# An antibody Fv against a DnaA C-terminal domain protein

The surface covered by this antibody Fv was a patch of helices and flanking loops, with tyrosines set among charged side chains. It belonged to the chromosomal replication initiator DnaA C-terminal domain-containing protein of an unclassified Sphingobacterium. All structures and effects described here came from structure prediction, and real binding may differ.

Target sequence: MTPLIYAGLDRPFRMAFTNRYQDPIVYTVYELMNVTQEEIASKSRLRKLSVARCLISYFLRRDTSMSLLEIGEVFGGRDHSTVIYQINQYKDLYTTDKHFRSLADKIQSRLANYDQKRSKSRI

Starting design: VH: QVELVQSGAEVKKPGESLKISCKGSGYTFTNYIIGWVRQAPGKGLEWMGEIDPANSNTEYSPSFQGQVTISADKSISTAYLQWSSLKASDTAMYYCARVKALSPAYAYWGQGTLVTVSS VL: DIALTQPASVSGSPGQSITISCTGTSSDVGRFAAFSWYQQHPGKAPKLMIYEGRMRPSGVSNRFSGSKSGNTASLTISGLQAEDEADYYCSSWDLFEGILVFGGGTKLTVL

A model of the two together, with the target as the first chain:
């Protein structure tokens, strides 16, 4: 049986500093959840990483003009159906899981503060 | 093997132009960000800016915005740093560096290009 | 002013552990991200030792470890050896300005 993931799913990550609109989102999640970009882009199915991917997908979809494909590149080249699943999973968890909601609300608060600070530092 | 090979040392006078190069090999050039880092003699590292070779998008440190131009020619896997009018304060070692896969950190560095600007 | 503050120098004896700090000058929570550490020997290009706060690239000794708390990153070198004598630079992304910042550097002397 040929593994489906062998077909080039390990593409190099190119989102470094030149894609500044998603940087506050991804690094806020990374800090609050103590995860790295390398872990997020991996194939790992750890609960912590699955939760992080849901948060990232939702906020990127909401707060940027990134396509579903571009969002999938954050996760090591995941396809658009996986990204849609993660966004829908965010909505379900936000409604049903108190601890997830608390974390999501903290991220939102940080992003709101970030947007205010970026506007004031632009000259 | 990933390798960044920079152009040779330069001795220049104030007001002259200069374009130095950084050739990448052993990897797909358009898949990774290239940054430029300055180090004045006896001083620390300073980030100058970076380029995404896939689309030529650039970002500059505020300290260097308008002072230098970062560019790339993806057909020959080469990034460039150039000045239209050098100053004596441009005397420094200049490094190019490539990001690590899946990280913004600079994992691969060129050997450096020493630029000396004196009257 | 956006800066990463490092001590100018640190020293230790062979076999000891030392820690180098790197603190962002802004108190804004979440401003500085993706802390990295670079080692530079005289006349050589920098070498990446730690990325994303705590990750070690392949080929870097496990004597080097990194940690982060708030806007402060730390590099710890255990089992200090003469070859560790070098300059050490931290770097971080300033997410508010969208730029990379280097610290001023720390000279490590092994006595």
């Amino acid at each position: 049986m040929t593994p489906l993931i062998y077909a080039g799913l390990d593409r190099p990550f190119r989102m470094a500093f030149t894609n500044r609109y998603q940087d506050p989102i991804v690094y806020t999640v990374y800090e609050l959840m103590n995860v790295t970009q390398e872990e997020i882009a991996s194939k790992s199915r750890l609960r912590k990483l699955s939760v992080a991917r849901c948060l990232i997908s939702y906020f990127l979809r909401r707060d940027t003009s990134m396509s579903l494909l571009e969002i999938g590149e954050v996760f090591g080249g995941r396809d658009h159906s996986t990204v849609i699943y993660q966004i829908n999973q965010y909505k379900d968890l936000y409604t049903t899981d108190k601890h997830f909601r608390s974390l999501a609300d903290k991220i939102q608060s940080r992003l709101a503060n970030y947007d205010q600070k970026r506007s004031k530092s632009r000259i | 093997q990933v390798e960044l090979v920079q152009s040779g040392a330069e001795v220049k006078k104030p007001g002259e132009s200069l374009k130095i190069s950084c050739k990448g090999s052993g990897y797909t050039f358009t898949n990774y960000i290239i940054g430029w880092v300055r180090q004045a003699p006896g001083k620390g590292l300073e980030w100058m800016g970076e380029i995404d070779p896939a689309n030529s998008n650039t970002e500059y440190s505020p300290s260097f915005q308008g002072q230098v131009t970062i560019s790339a020619d993806k057909s020959i896997s080469t990034a460039y740093l150039q000045w239209s009018s050098l100053k004596a304060s441009d005397t420094a070692m200049y490094y190019c560096a490539r990001v690590k896969a899946l990280s913004p950190a600079y994992a691969y560095w060129g050997q450096g290009t020493l630029v000396t600007v004196s009257s | 002013d956006i800066a990463l503050t490092q001590p100018a120098s640190v020293s230790g004896s062979p076999g000891q552990s030392i820690t180098i700090s790197c603190t962002g000058t802004s108190s804004d929570v979440g401003r500085f991200a993706a802390f990295s550490w670079y080692q530079q020997h005289p006349g050589k290009a920098p070498k990446l030792m730690i990325y994303e706060g705590r990750m070690r690239p392949s080929g870097v000794s496990n004597r080097f470890s990194g940690s982060k708390s708030g806007n402060t990153a730390s590099l710890t070198i255990s089992g200090l050896q003469a070859e560790d004598e070098a300059d050490y630079y931290c770097s971080s992304w300033d997410l508010f300005e969208g730029i990379l910042v280097f610290g001023g550097g720390t000279k490590l002397t092994v006595l």

Binder residues are marked HC (heavy chain) or LC (light chain), and numbering is sequential along each chain. Each mutant was made from, and compared with, the best design so far, called the incumbent.

## Heavy-chain loops H3 and H2

HC V99T left computed binding about the same. The valine, in CDR-H3, had only grazed target F17, and the threonine made no consistent contact, although the pose shifted. These side chains are similar in size and shape, and the added hydroxyl apparently found no useful partner. The starting design remained the incumbent.

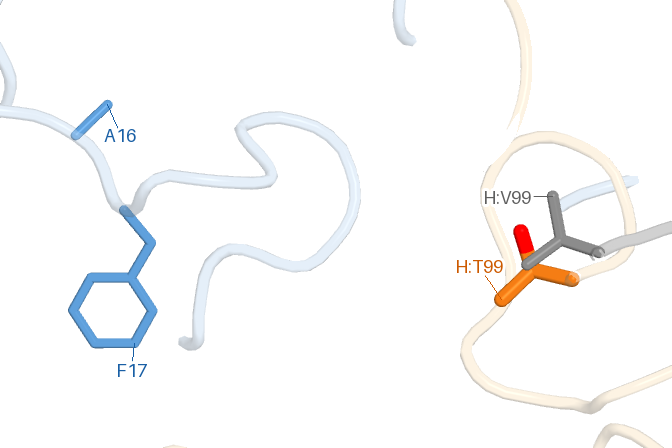
HC V99T near target A16 and F17, with the old side chain gray, the new one orange and target residues blue. The close-ups each come from a single predicted structure, whose polar contacts are dashed; the text goes by what most predictions agree on, which may be fewer bonds.

With HC N57D, computed binding went down. The CDR-H2 asparagine had no consistent target contact, and the mutant could not be placed confidently on the target. The change added a negative charge with little difference in shape, but the contacts did not explain the loss.

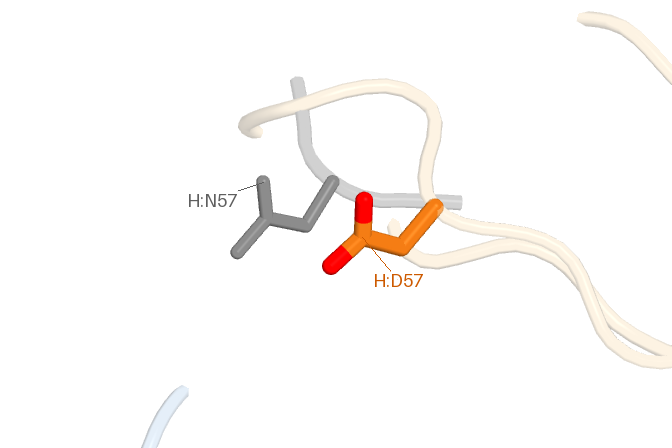
HC N57D, with no target residue close enough to be drawn.

## Light-chain loops L3 and L2

LC L95N + F96I was predicted to weaken binding greatly. In CDR-L3, LC L95 had rested against target Y27 and Y114, with a backbone hydrogen bond to the latter, while LC F96 lay against target Y114 and K117. The mutant had no reliable pose. Losing nonpolar cover over the tyrosines was a plausible cause, but this pair alone could not show which change was responsible.

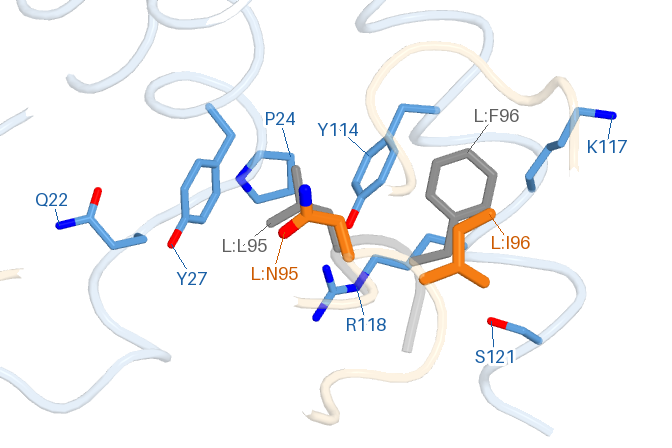
LC L95N + F96I near target P24, Y27, Y114 and K117.

Computed binding also fell steeply for LC R54A + L95V. LC R54, in CDR-L2, had formed a salt bridge with target E39 and a hydrogen bond to the backbone of target N34. An alanine side chain can do neither, and valine has less reach than leucine toward the target's tyrosines. Either change could have mattered, and the mutant's placement was uncertain.

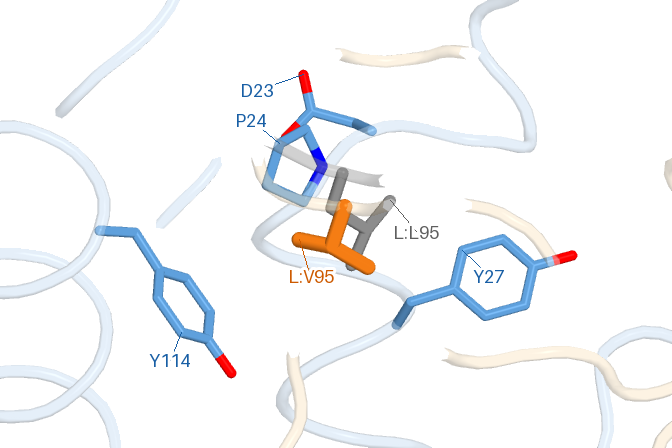
LC L95V near target D23, P24, Y27 and Y114.

LC R54Y was predicted to weaken binding. No dependable pose showed where the tyrosine went. It kept bulk and a hydrogen-bonding group but lacked a positive charge, suggesting that the arginine's pairing with target E39 had been useful in the starting pose. None of these light-chain mutants was kept.

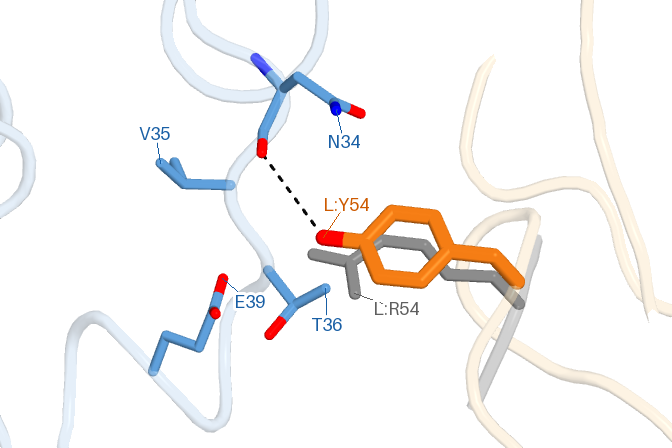
LC R54Y near target N34, V35, T36 and E39.

## Across the heavy- and light-chain contacts

HC D52I made no appreciable difference to computed binding. The CDR-H2 aspartate had only brushed target T18, whereas isoleucine settled against it. However, the pose shifted, removing the salt bridge from LC D28 to target K117 and the backbone hydrogen bond from LC L95 to target Y114. Distant losses may have cancelled a local gain, and the incumbent stayed.

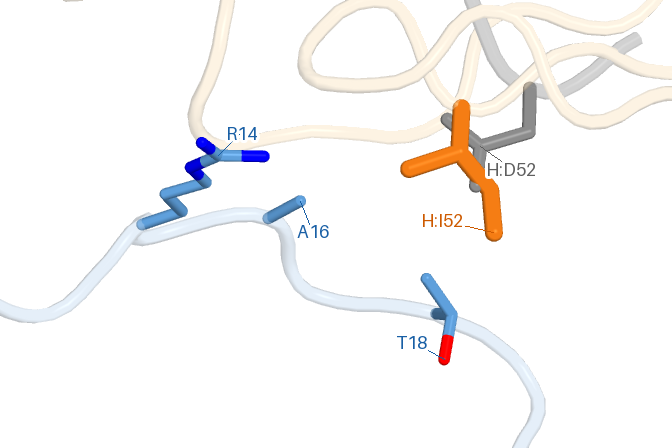
HC D52I near target R14, A16 and T18.

For LC W93Y + L95W, computed binding dropped sharply. LC W93, in CDR-L3, had made no lasting target contact, and the mutant gave no trustworthy pose. A bulky tryptophan might have fitted poorly where leucine had met target Y27 and Y114, although replacing LC W93 could also have disturbed the loop.

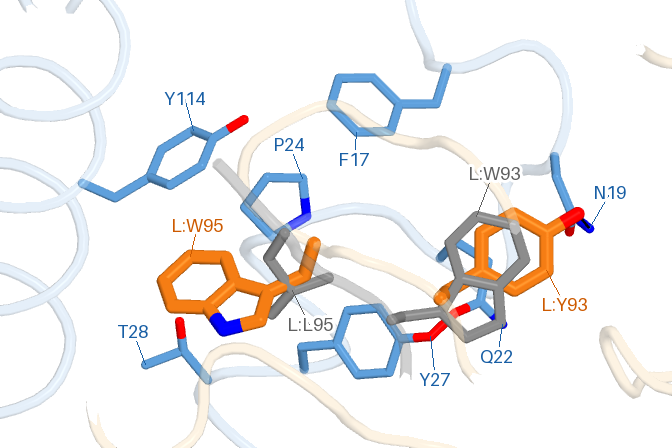
LC W93Y + L95W near target N19, Q22, Y27 and Y114.

HC L102G brought computed binding down. This CDR-H3 leucine had made only glancing contact with target Q37, E38 and A41, and the mutant's pose was unresolved. Such light contact explained little. Glycine may also have made the loop more flexible and harder to hold in shape.

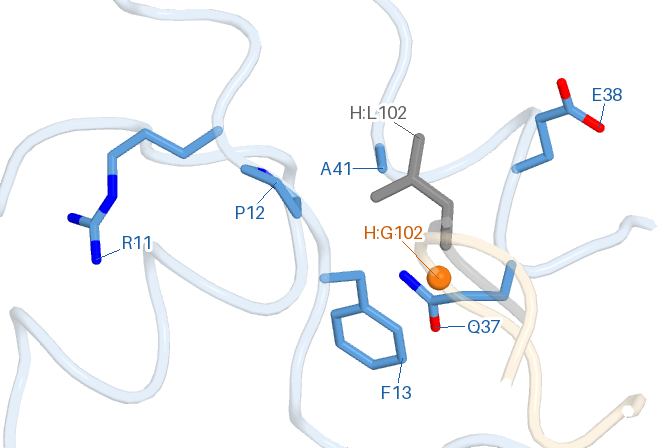
HC L102G laid onto the earlier design's pose, near target F13, Q37, E38 and A41.

On its own, LC L95N was predicted to weaken binding severely, so this change was sufficient for a large loss without LC F96I. The new contacts could not be assigned reliably. Asparagine is close to leucine in size, but its polar amide was probably a poor substitute for hydrocarbon against target Y27 and Y114.

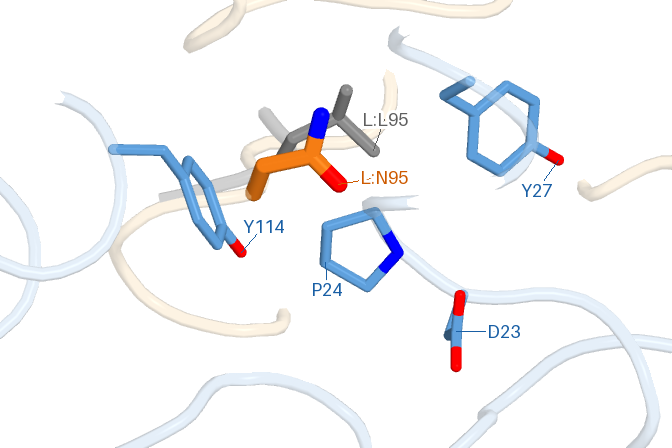
LC L95N near target D23, P24, Y27 and Y114.

LC E52H + E97W sent computed binding far down. In CDR-L2, LC E52 had leaned on target T36 and hydrogen-bonded to the backbone of target Q37, while LC E97 in CDR-L3 had just reached target S121. Both changes exchanged a flexible acid for a ring. Without single mutants or a credible pose, their effects could not be separated.

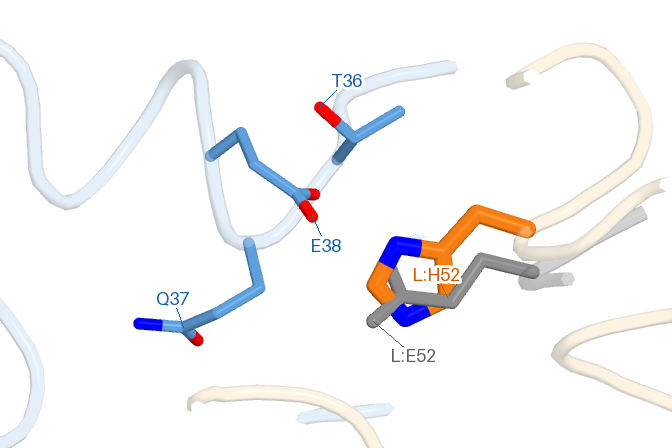
LC E52H near target T36, Q37 and E38.

A large fall in computed binding followed LC L95F. The leucine's fit against target Y27 and Y114 gave way to an uncertain pose. Since phenylalanine is also nonpolar, hydrophobicity alone seemed insufficient, and the site probably needed leucine's size and shape as well. The starting design was still the incumbent.

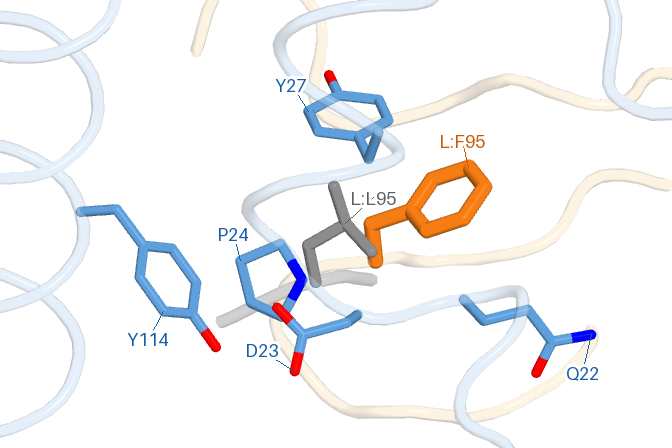
LC L95F near target Q22, P24, Y27 and Y114.

## CDR-L3, CDR-H2 and the target's loops

HC E59F + LC F96I was predicted to strengthen binding and became the incumbent. HC E59, in CDR-H2, had lacked a consistent contact, and the phenylalanine only skimmed target N19. LC I96 kept its predecessor's packing against target Y114 and K117 and added a backbone hydrogen bond to target R118.

The pose also shifted: LC L95 traded its backbone hydrogen bond to target Y114 for one to target R118, and the LC G30 backbone bonded to target Y114. The smaller isoleucine may have let CDR-L3 settle differently, but neither change was tested alone on the starting design.

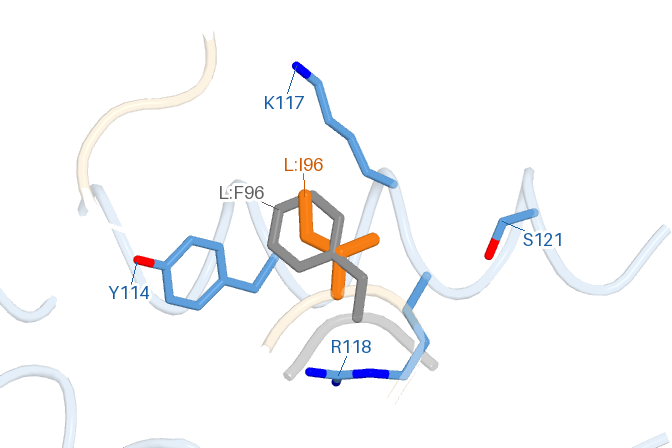
LC F96I near target Y114, K117, R118 and S121.

Computed binding went up with LC W93L, which was carried forward. In the incumbent's pose, the tryptophan had come to lie against target T18 and N19. Leucine instead met target Q22 and Y27 as the pose moved again. A compact nonpolar side chain apparently suited this patch well enough to outweigh the loss of the hydrogen bond from LC E52 to the backbone of target Q37.

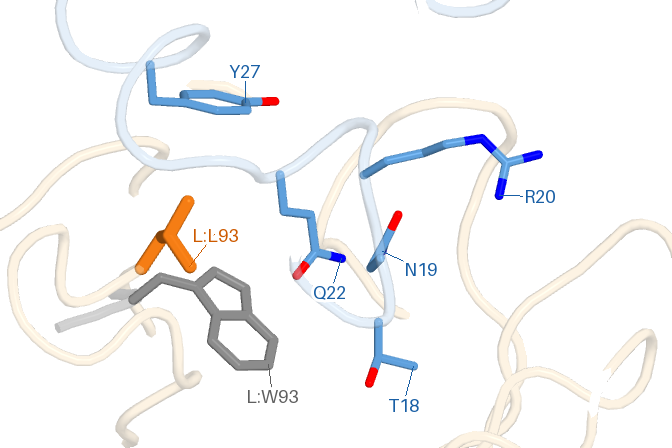
LC W93L near target T18, N19, R20, Q22 and Y27.

HC F59E, which restored the starting residue, was predicted to strengthen binding greatly and was kept. The phenylalanine had by then been resting against target F17 and R122. Glutamate instead formed a salt bridge with target R122 and hydrogen-bonded to the backbone and side chain of target T18. HC Q65 also gained a hydrogen bond to target K120.

The same glutamate had lacked a steady partner in the starting design. The intervening shifts in pose had probably brought it within reach of groups suited to a carboxylate, so its value depended on the rest of the binder.

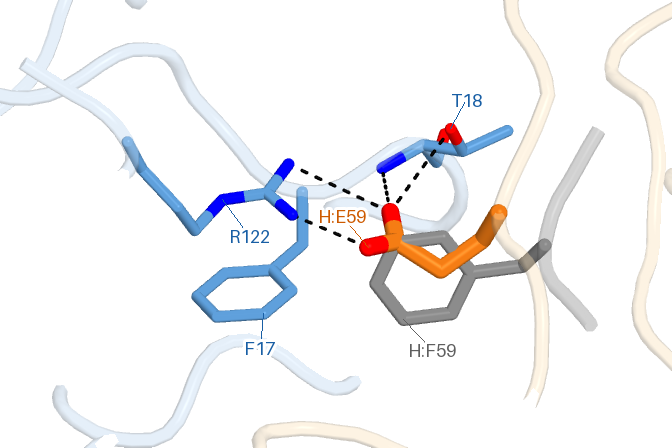
HC F59E near target F17, T18 and R122.

## The whole interface

The best design overall was this last incumbent, which differed from the start only by LC W93L + F96I and was predicted to bind far more strongly.

Final design: VH: QVELVQSGAEVKKPGESLKISCKGSGYTFTNYIIGWVRQAPGKGLEWMGEIDPANSNTEYSPSFQGQVTISADKSISTAYLQWSSLKASDTAMYYCARVKALSPAYAYWGQGTLVTVSS VL: DIALTQPASVSGSPGQSITISCTGTSSDVGRFAAFSWYQQHPGKAPKLMIYEGRMRPSGVSNRFSGSKSGNTASLTISGLQAEDEADYYCSSLDLIEGILVFGGGTKLTVL

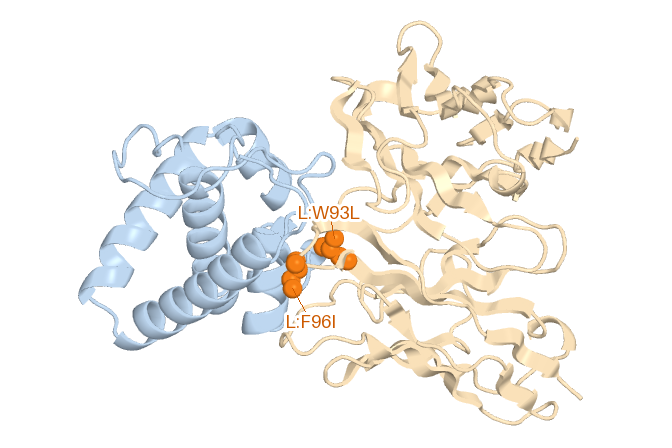
The final complex, with the target pale blue, the binder pale orange and the side chains changed by LC W93L + F96I as orange spheres.

The predictions favored medium-sized aliphatic side chains in CDR-L3 over the target's tyrosines: LC L93 against target Q22 and Y27, LC L95 against target P24, Y27 and Y114, and LC I96 against target Y114 and K117. The compact LC A33, LC A34 and HC P104 also surrounded target Y27, and LC E52 hydrogen-bonded to it.

Around that center, they favored complementary charges, most clearly HC E59 with target R122. HC D52 also paired with target R20, LC D28 with target K117, and LC K68 with target E31. LC R54 seemed useful in the starting pose but was not among the final contacts.

Above all, the predictions argued against making LC L95 polar or aromatic. They also disfavored an acid at HC 57, glycine at HC 102, tyrosine at LC 54, and the pairs LC R54A + L95V and LC E52H + E97W, although all of these were tested only on the starting design.